# Mutating a nanobody against a bacterial four-helix bundle protein

The target is a four-helix bundle protein from bacteria.

Target sequence: MIDDLKNRTKAFAVRIVSLHNSLREKNSAQVIAIQVLKSGTSVGAHCAEASRAKSRADFLNKIVGASQELEETLYWMDLLVEAKLIKESRLELLRKEADELMAILTAIAKNTKARGMK

Starting nanobody, numbered sequentially along the chain: QVQLQESGGGLVQPGGSLRLSCAASGRIDSSYAASWFRQAPGKEREFVAVAILSDGRTFYADSVQGRFTVSRDDAKNTVYLQMNSLKPEDTAVYYCAIRPFRSIDRDGVYWGQGTQVTVSA

Co-folded model of the target and the binder:
């Protein structure tokens, strides 16, 4: 699970970089594009840190952090559409992957808590 | 359920100032971000500004950077857009929106109805 998550979040980060680069030619809200890049690539960074966690508490903290970065990424993607910088249809597959990753991260956090961290 | 109402729009001369308000009927907490958009006649809606309520980060479109400032009054449950050095190209209907930010319990987007800003000589 964690190795598959690391690979998927890395692939997601690559797609976020591609999205950011496609927006460089639109000057009206460059600040949003920069924020998508930062938060979207941080998801994978948090998952990589989780794979090296020193404790279950540290692991859970990193997974929650990844979830928070992913939620922020979804926020910035919504702003891109609302600001008319990209059509919703062009984000459909990326948003679908983000939703699946969010479900995985949520399940990992719940399972980690259930294993006796109560 | 949050309902939003913008106010503070009006007619102003170039170089003038206005302060827009976005009052929320329900509580908005730090899990949200507040944003401003505008739409001029015959043009697409565009981003103006956003404030991240949890950490105070603010971001602005290049066209308004240095002239517009977003702020919040927690006691009044209101977000403001201070617009200085107004130009005719700032003429538009301005909308506020409230949306979850870094929240595991996501709510939907809340939009105001808009307030008209007209900048003319």
């Amino acid at each position: 699970m964690i190795d598959d998550l690391k690979n998927r979040t890395k692939a997601f980060a690559v797609r976020i970089v591609s999205l950011h680069n496609s927006l460089r030619e639109k000057n009206s809200a460059q600040v949003i594009a920069i924020q998508v890049l930062k938060s979207g690539t941080s998801v994978g960074a948090h998952c990589a840190e989780a794979s090296r966690a020193k404790s279950r508490a540290d692991f859970l903290n990193k997974i929650v952090g990844a979830s928070q970065e992913l939620e922020e990424t979804l926020y910035w993607m919504d702003l891109l559409v609302e600001a008319k910088l990209i059509k919703e249809s062009r984000l459909e597959l990326l948003r679908k992957e983000a939703d699946e990753l969010m479900a995985i991260l949520t399940a990992i956090a719940k399972n980690t808590k259930a294993r006796g961290m109560k | 359920q949050v309902q939003l109402q913008e106010s503070g729009g009006g007619l102003v001369q170039p170089g003038g100032s206005l302060r827009l308000s976005c009052a929320a009927s329900g509580r908005i907490d730090s899990s949200y971000a507040a944003s401003w958009f505008r739409q001029a006649p015959g043009k697409e809606r565009e981003f103006v500004a956003v404030a991240i309520l949890s950490d105070g980060r603010t971001f602005y479109a290049d066209s308004v950077q240095g002239r517009f400032t977003v702020s919040r009054d927690d006691a009044k449950n209101t977000v403001y857009l201070q617009m200085n050095s107004l130009k005719p190209e700032d003429t538009a209907v301005y909308y506020c929106a409230i949306r979850p930010f870094r929240s595991i319990d996501r709510d939907g987007v809340y939009w105001g109805q808009g307030t008209q800003v007209t900048v003319s000589a």

All structures and binding outcomes here are computed predictions, not measurements.

## Variant 1: Ser103Asn/Arg106Lys

Both mutations lie in the nanobody's third binding loop, CDR3. Ser103 grazes target Glu71, and Arg106 forms a salt bridge with it.

Following Ser103Asn/Arg106Lys, predicted binding is essentially unaltered, so the starting design remains the reference, the design to beat. Asn103 still grazes Glu71, while Lys106 finds no lasting partner. The lost salt bridge seems to contribute little.

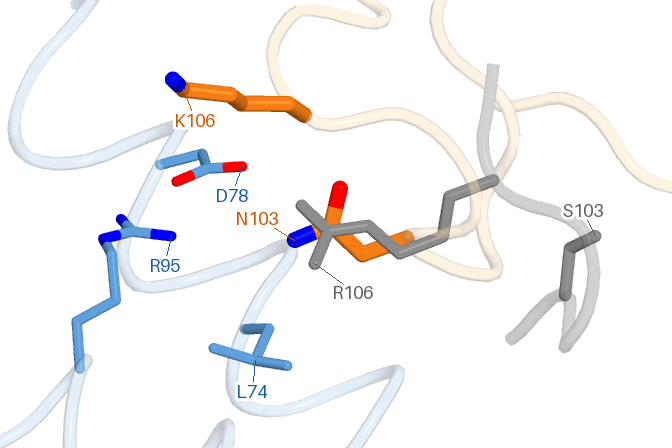
Ser103Asn/Arg106Lys near target Leu74, Asp78 and Arg95, with the old binder overlaid on the new pose, old side chains gray, new ones orange and target residues blue. The close-ups each come from a single predicted structure, whose polar contacts are dashed; the text follows the consensus of the predictions, so the two can differ.

## Variant 2: Arg99His/Arg102Gln

In CDR3, Arg99 rests on target Tyr75 and forms salt bridges with Asp78 and Glu82. Arg102 lies against target Gln68 and pairs with Glu69 and Glu72.

The prediction for Arg99His/Arg102Gln, in summary: a large setback. No reliable binding pose emerges. Removing positive charge from an acidic surface is a plausible cause, though the mutations' effects cannot be separated.

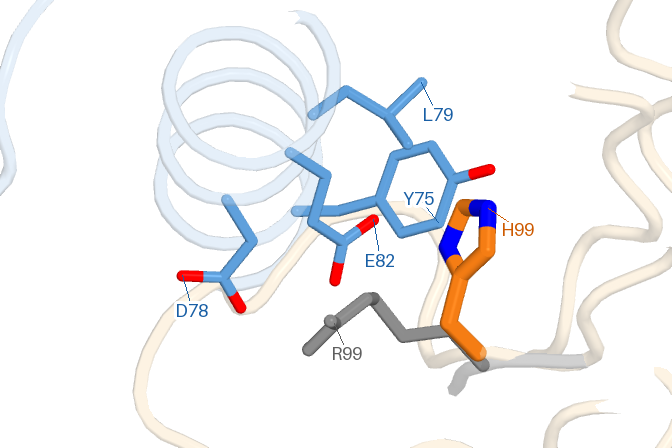
Arg99His overlaid on the earlier pose, with target Tyr75, Asp78, Leu79 and Glu82.

## Variant 3: Val50Trp/Arg102Asn

Val50 in CDR2 touches target Trp76, while Arg102 pairs with target Glu69 and Glu72.

For Val50Trp/Arg102Asn, the model expects binding to fall sharply. It cannot place the nanobody with confidence. Tryptophan may be too bulky for the space valine fills, but Asn102 could also contribute.

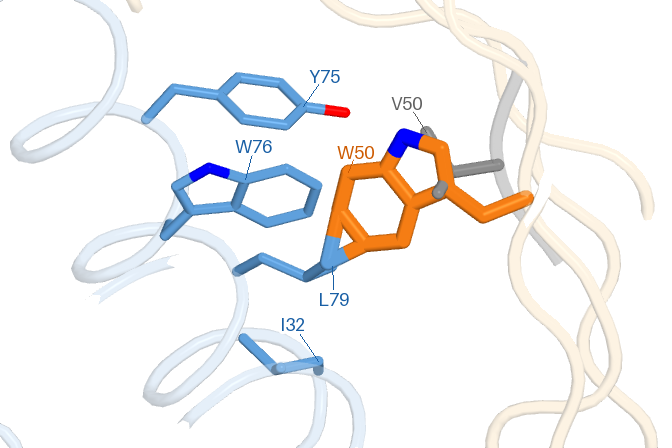
Val50Trp with target Ile32, Tyr75, Trp76 and Leu79.

## Variant 4: Ser35Leu/Arg99Lys

Ser35 in CDR1 brushes target Tyr75 and Leu79. Arg99 reaches across Tyr75 to the target's Asp78 and Glu82.

Following Ser35Leu/Arg99Lys, predicted binding is greatly reduced, and the pose becomes uncertain. Lysine keeps the charge but lacks arginine's flat, hydrogen-bonding guanidinium group. That difference may matter, or leucine may crowd the interface.

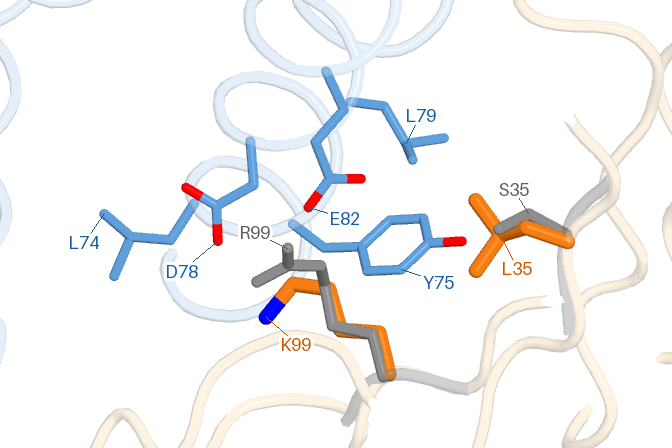
Ser35Leu/Arg99Lys overlaid on the earlier pose, with target Leu74, Tyr75, Asp78, Leu79 and Glu82.

## Variant 5: Phe59Leu/Phe101Leu

Phe59 in CDR2 covers target Val31, Gln35 and Trp76. Phe101 in CDR3 sits against target Glu72, Tyr75 and Trp76.

In summary, Phe59Leu/Phe101Leu is a predicted setback. Leu59 keeps the same partners, but Leu101 retains only Tyr75. Binder Trp111 leaves target Glu82, and binder Arg106 pairs with target Asp78 while nearing the like charge of Arg95. The leucines may fill this surface less well, though neither is tested alone.

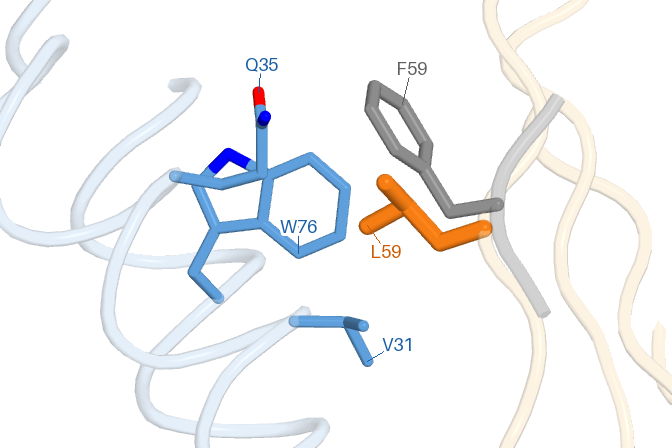
Phe59Leu with target Val31, Gln35 and Trp76.

## Variant 6: Arg102His

This time Arg102, which contacts target Gln68 and pairs with Glu69 and Glu72, changes alone.

For Arg102His, the model expects binding to hold, and the reference stays. His102 only skims target Gln68, Glu71 and Glu72, so the arginine's salt bridges appear dispensable. This points suspicion toward Arg99His and Val50Trp in the earlier pairs, without proving them responsible.

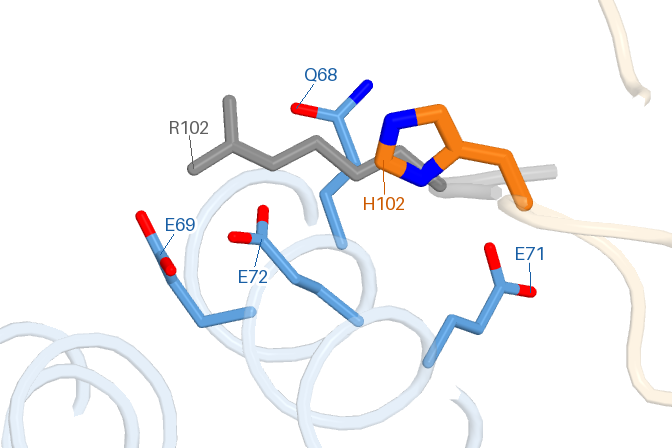
Arg102His with target Gln68, Glu69, Glu71 and Glu72.

## Variant 7: Ile52Met/Arg99Phe

Ile52 in CDR2 leans on target Trp76, and Arg99 engages target Tyr75, Asp78 and Glu82.

Following Ile52Met/Arg99Phe, computed binding is much reduced, with no convincing pose. Phenylalanine cannot form salt bridges. The result fits a need for arginine at position 99, although each replacement has come with a second mutation.

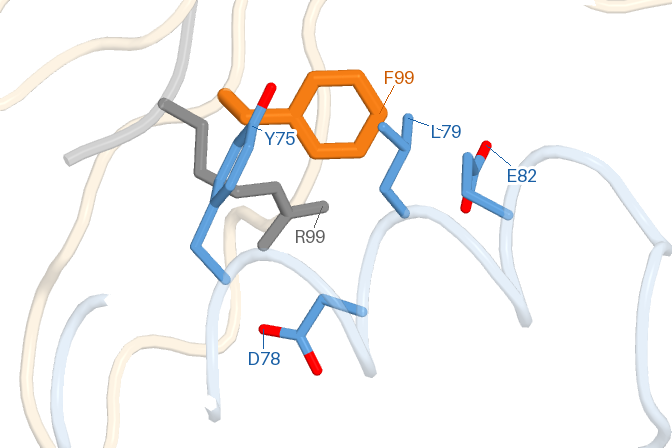
Arg99Phe with target Tyr75, Asp78, Leu79 and Glu82.

## Variant 8: Val109Ser

Val109, late in CDR3, makes only glancing contact with target Glu82.

The prediction for Val109Ser, in summary: an improvement, and this variant becomes the reference. Ser109 hydrogen-bonds to Glu82, and a small hydroxyl probably suits that carboxylate better than a hydrophobic branch does. Binder Arg106 also gains a salt bridge with target Asp99, while approaching the positive target Arg95.

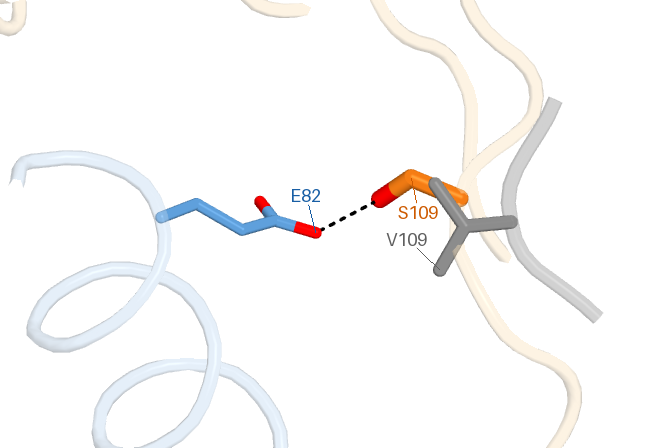
Val109Ser with target Glu82.

## Variant 9: Ser54Ala/Gly108Leu

Neither Ser54 in CDR2 nor Gly108 in CDR3 touches the target consistently.

For Ser54Ala/Gly108Leu, the model expects binding to fall. The new residues make no lasting contact either, but binder Arg102 loses its packing against target Glu72. An indirect effect on loop shape is possible.

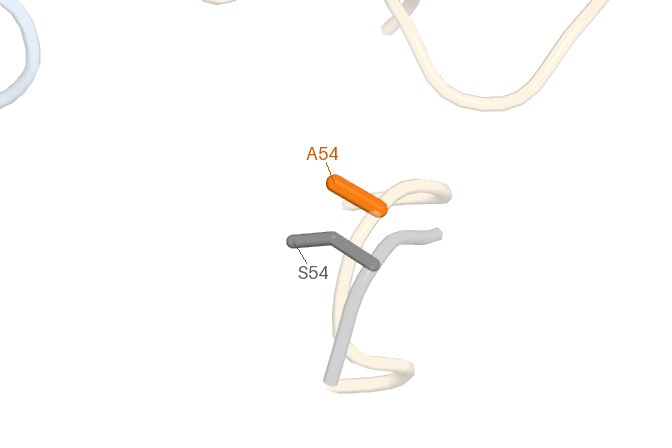
Ser54Ala, with no target residue close enough to draw.

## Variant 10: Gly108Leu

Gly108, which has no regular partner on the target, now changes alone.

Following Gly108Leu, predicted binding is greatly reduced. Leu108 also stays off the target, so contacts do not explain the loss. Glycine allows backbone angles that leucine disfavors, which may matter in this version of CDR3.

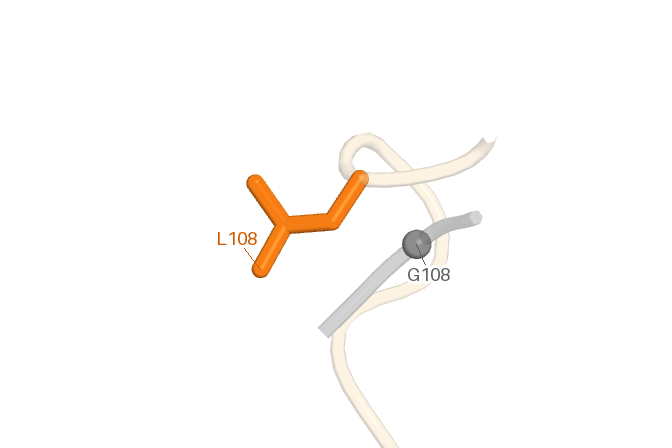
Gly108Leu, with no target residue near enough to show.

## Variant 11: Phe101Pro/Gly108Leu

The same mutation at Gly108 is joined by one at Phe101, whose ring meets target Glu72, Tyr75 and Trp76.

In summary, Phe101Pro/Gly108Leu is predicted to be neutral, and the reference is kept. Neither new residue holds a target contact. Instead, binder Tyr32 settles against target Glu72 and Tyr75, and binder Val50 also reaches Tyr75. Binder Arg99 loses its bridge to target Glu82, and Arg102 its packing against target Gln68 and Glu72.

Since Gly108Leu alone is so costly, proline appears to compensate, perhaps by reshaping CDR3 and making room for Tyr32. A neutral pair can hide opposing effects.

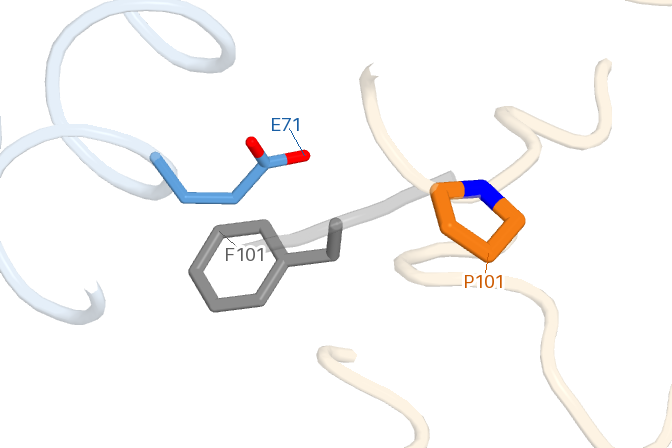
Phe101Pro near target Glu71, with the old binder overlaid on the new pose.

## Variant 12: Phe101His/Asp105Phe

Phe101 lies against target Glu72, Tyr75 and Trp76, whereas Asp105, also in CDR3, has no stable contact.

For Phe101His/Asp105Phe, the model expects binding to fall. His101 keeps those partners and adds a backbone hydrogen bond to Glu72, while Phe105 stays unengaged. Polar contacts appear elsewhere, but binder Phe37, Phe47 and Val50 lose their packing against target Ala83, Ile32 and Trp76, respectively. The polar gains may not repay the hydrophobic losses.

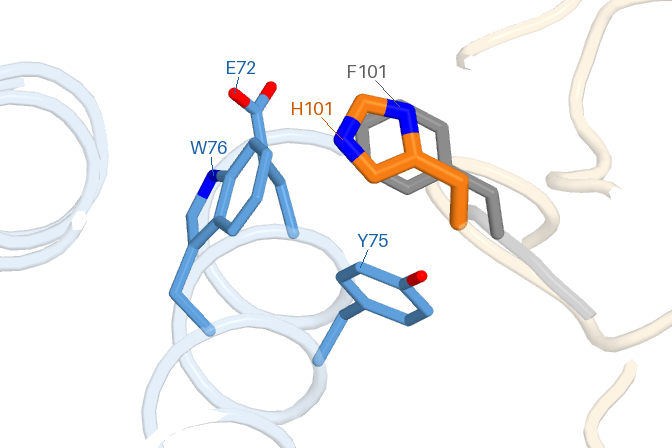
Phe101His with target Glu72, Tyr75 and Trp76.

## Variant 13: Ile52Leu/Arg102Gly

Ile52 touches target Trp76, and Arg102 lies along target Gln68 and Glu72.

Following Ile52Leu/Arg102Gly, modelled binding is sharply reduced, leaving no trustworthy pose. Leucine's different branching may fit Trp76 poorly, or glycine may loosen CDR3.

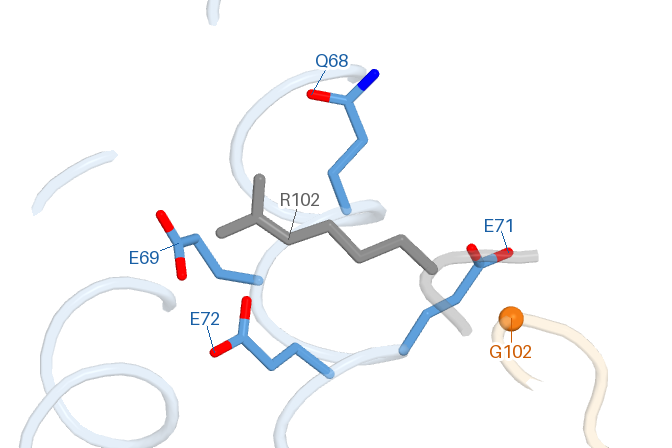
Arg102Gly with target Gln68, Glu69, Glu71 and Glu72.

## Variant 14: Phe101Pro/Ile104Thr

Phe101 contacts target Glu72, Tyr75 and Trp76. Nearby in CDR3, Ile104 only brushes target Glu71 and Thr106.

The prediction for Phe101Pro/Ile104Thr, in summary: a large improvement. Both mutations join Val109Ser in the new reference.

Neither new residue keeps a target contact, but the pose shifts. Tyr32 in CDR1 now lies against target Glu71, Glu72 and Tyr75. Binder Phe37 leaves target Glu82, while binder Arg99 loses its Glu82 salt bridge and its packing against Asp78. Tyr32 moves in with both Pro101 variants, suggesting that proline reorganizes the interface indirectly. The share due to Thr104 is unknown.

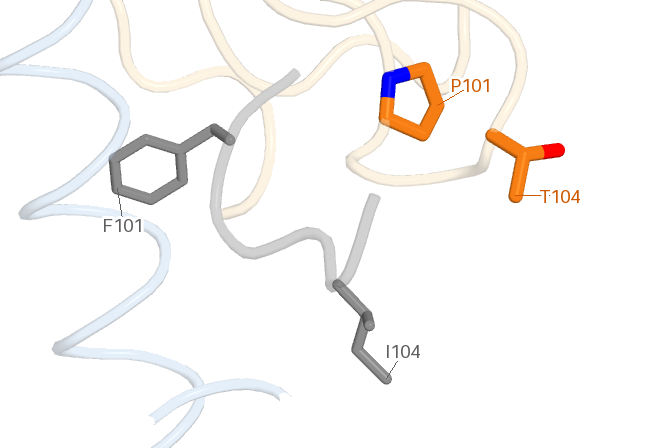
Phe101Pro/Ile104Thr, with the old binder overlaid on the new pose and no target residue close enough to draw.

## Variant 15: Tyr32Trp/Ser109Ile

Tyr32 covers target Glu71, Glu72 and Tyr75. Ser109 holds target Glu82 through backbone and side-chain hydrogen bonds.

For Tyr32Trp/Ser109Ile, the model expects binding to fall steeply, and it finds no dependable pose. Isoleucine lacks serine's hydroxyl, and tryptophan may overfill the tyrosine's site. Either could be responsible.

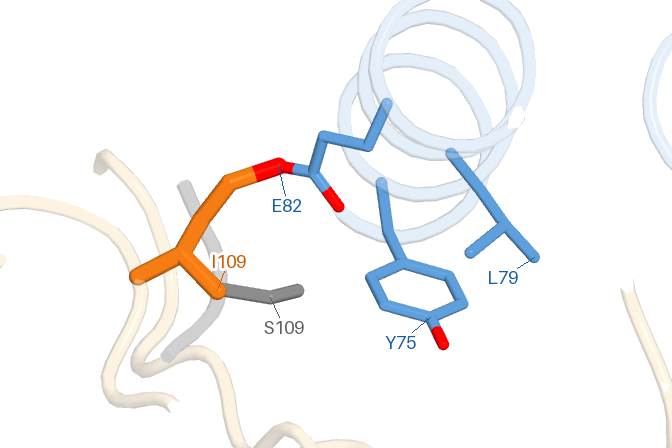
Ser109Ile with target Tyr75, Leu79 and Glu82.

## Variant 16: Ser109Asn

Ser109, hydrogen-bonded to target Glu82, becomes a larger polar residue.

Following Ser109Asn, predicted binding is reduced. Asn109 still bonds to Glu82, and binder Ile52 gains contact with target Tyr75, but the backbone hydrogen bond disappears. Serine's small size probably allows a closer approach, so polarity alone seems insufficient.

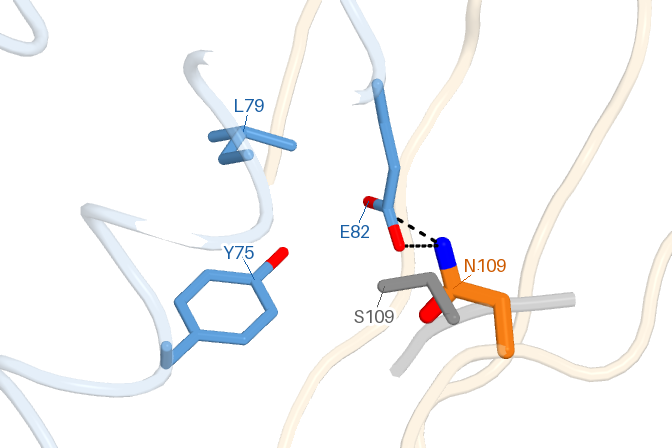
Ser109Asn with target Tyr75, Leu79 and Glu82.

## Variant 17: Arg102Lys

In the current pose, binder Arg102 rests against target Glu71 and Met102.

In summary, Arg102Lys is a neutral change in the prediction and is not carried forward. Lys102 keeps the same partners, suggesting that the guanidinium group is unnecessary here.

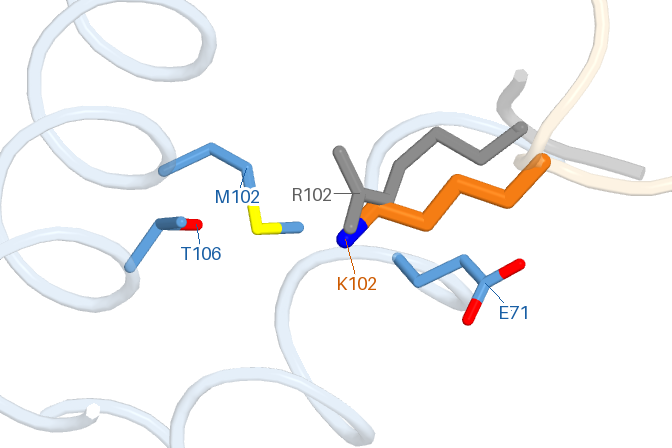
Arg102Lys with target Glu71, Met102 and Thr106.

## Variant 18: Phe59Pro

Phe59 in CDR2 spans target Val31, Gln35 and Trp76.

For Phe59Pro, the model expects binding to fall sharply. Pro59 reaches only Gln35, and new contacts elsewhere, including a hydrogen bond from binder Ser35 to target Tyr75, do not compensate. Uncovering Val31 and Trp76 is a likely cost, and proline may also distort the backbone.

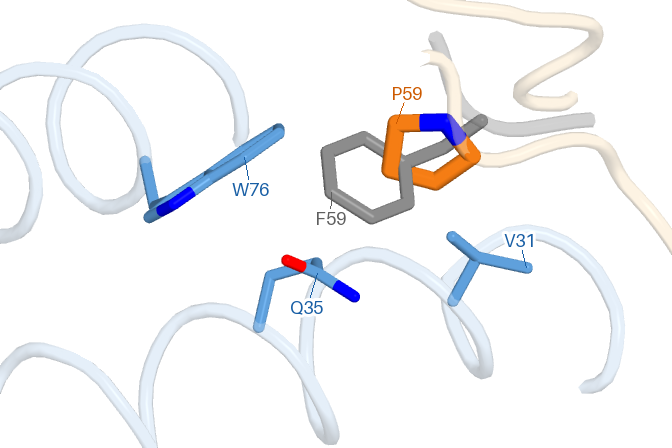
Phe59Pro with target Val31, Gln35 and Trp76.

## The final design and what the target wants

The best design is variant 14, carrying Phe101Pro/Ile104Thr/Val109Ser. It is predicted to bind far better than the start, with a confidently modelled interface.

Final sequence: QVQLQESGGGLVQPGGSLRLSCAASGRIDSSYAASWFRQAPGKEREFVAVAILSDGRTFYADSVQGRFTVSRDDAKNTVYLQMNSLKPEDTAVYYCAIRPPRSTDRDGSYWGQGTQVTVSA

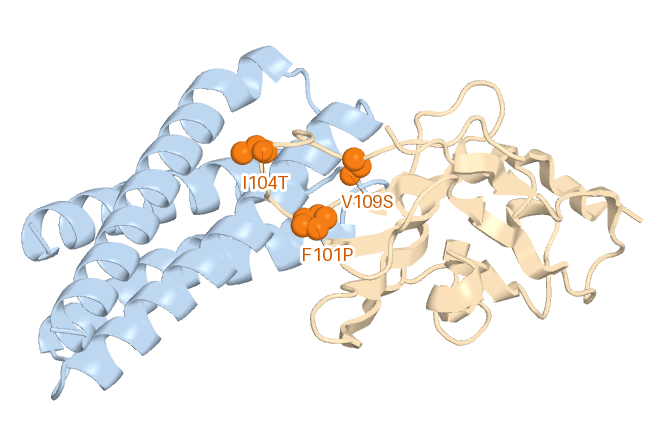
The whole final complex, with the target pale blue, the binder pale orange and side chains that differ from the start as orange spheres.

The predictions favor aromatic and hydrophobic cover for the target's helical face. Binder Tyr32, Ala33, Val50 and Ile52 gather around target Tyr75 and Trp76. Binder Phe59 spans target Val31, Gln35 and Trp76, while framework Phe37 and Phe47 extend the cover to target Ile32, Leu79 and Ala83.

Along the target's acidic residues, they favor arginine at binder position 99, paired with Asp78, and a small hydroxyl side chain at 109, bonded to Glu82. Binder Arg57 pairs with target Glu72 and binder Glu44 with target Lys26, though neither is tested. Position 102 accepts histidine or lysine in the settings tried. Within CDR3, the favored combination is Pro101 with Thr104 and Gly108, which probably act through loop shape.

The predictions argue against proline at 59, valine or asparagine at 109, and leucine at 108. Replacing Arg99 or Ile52, or enlarging binder positions 32, 35 or 50, also looks risky, although that evidence comes only from paired mutations.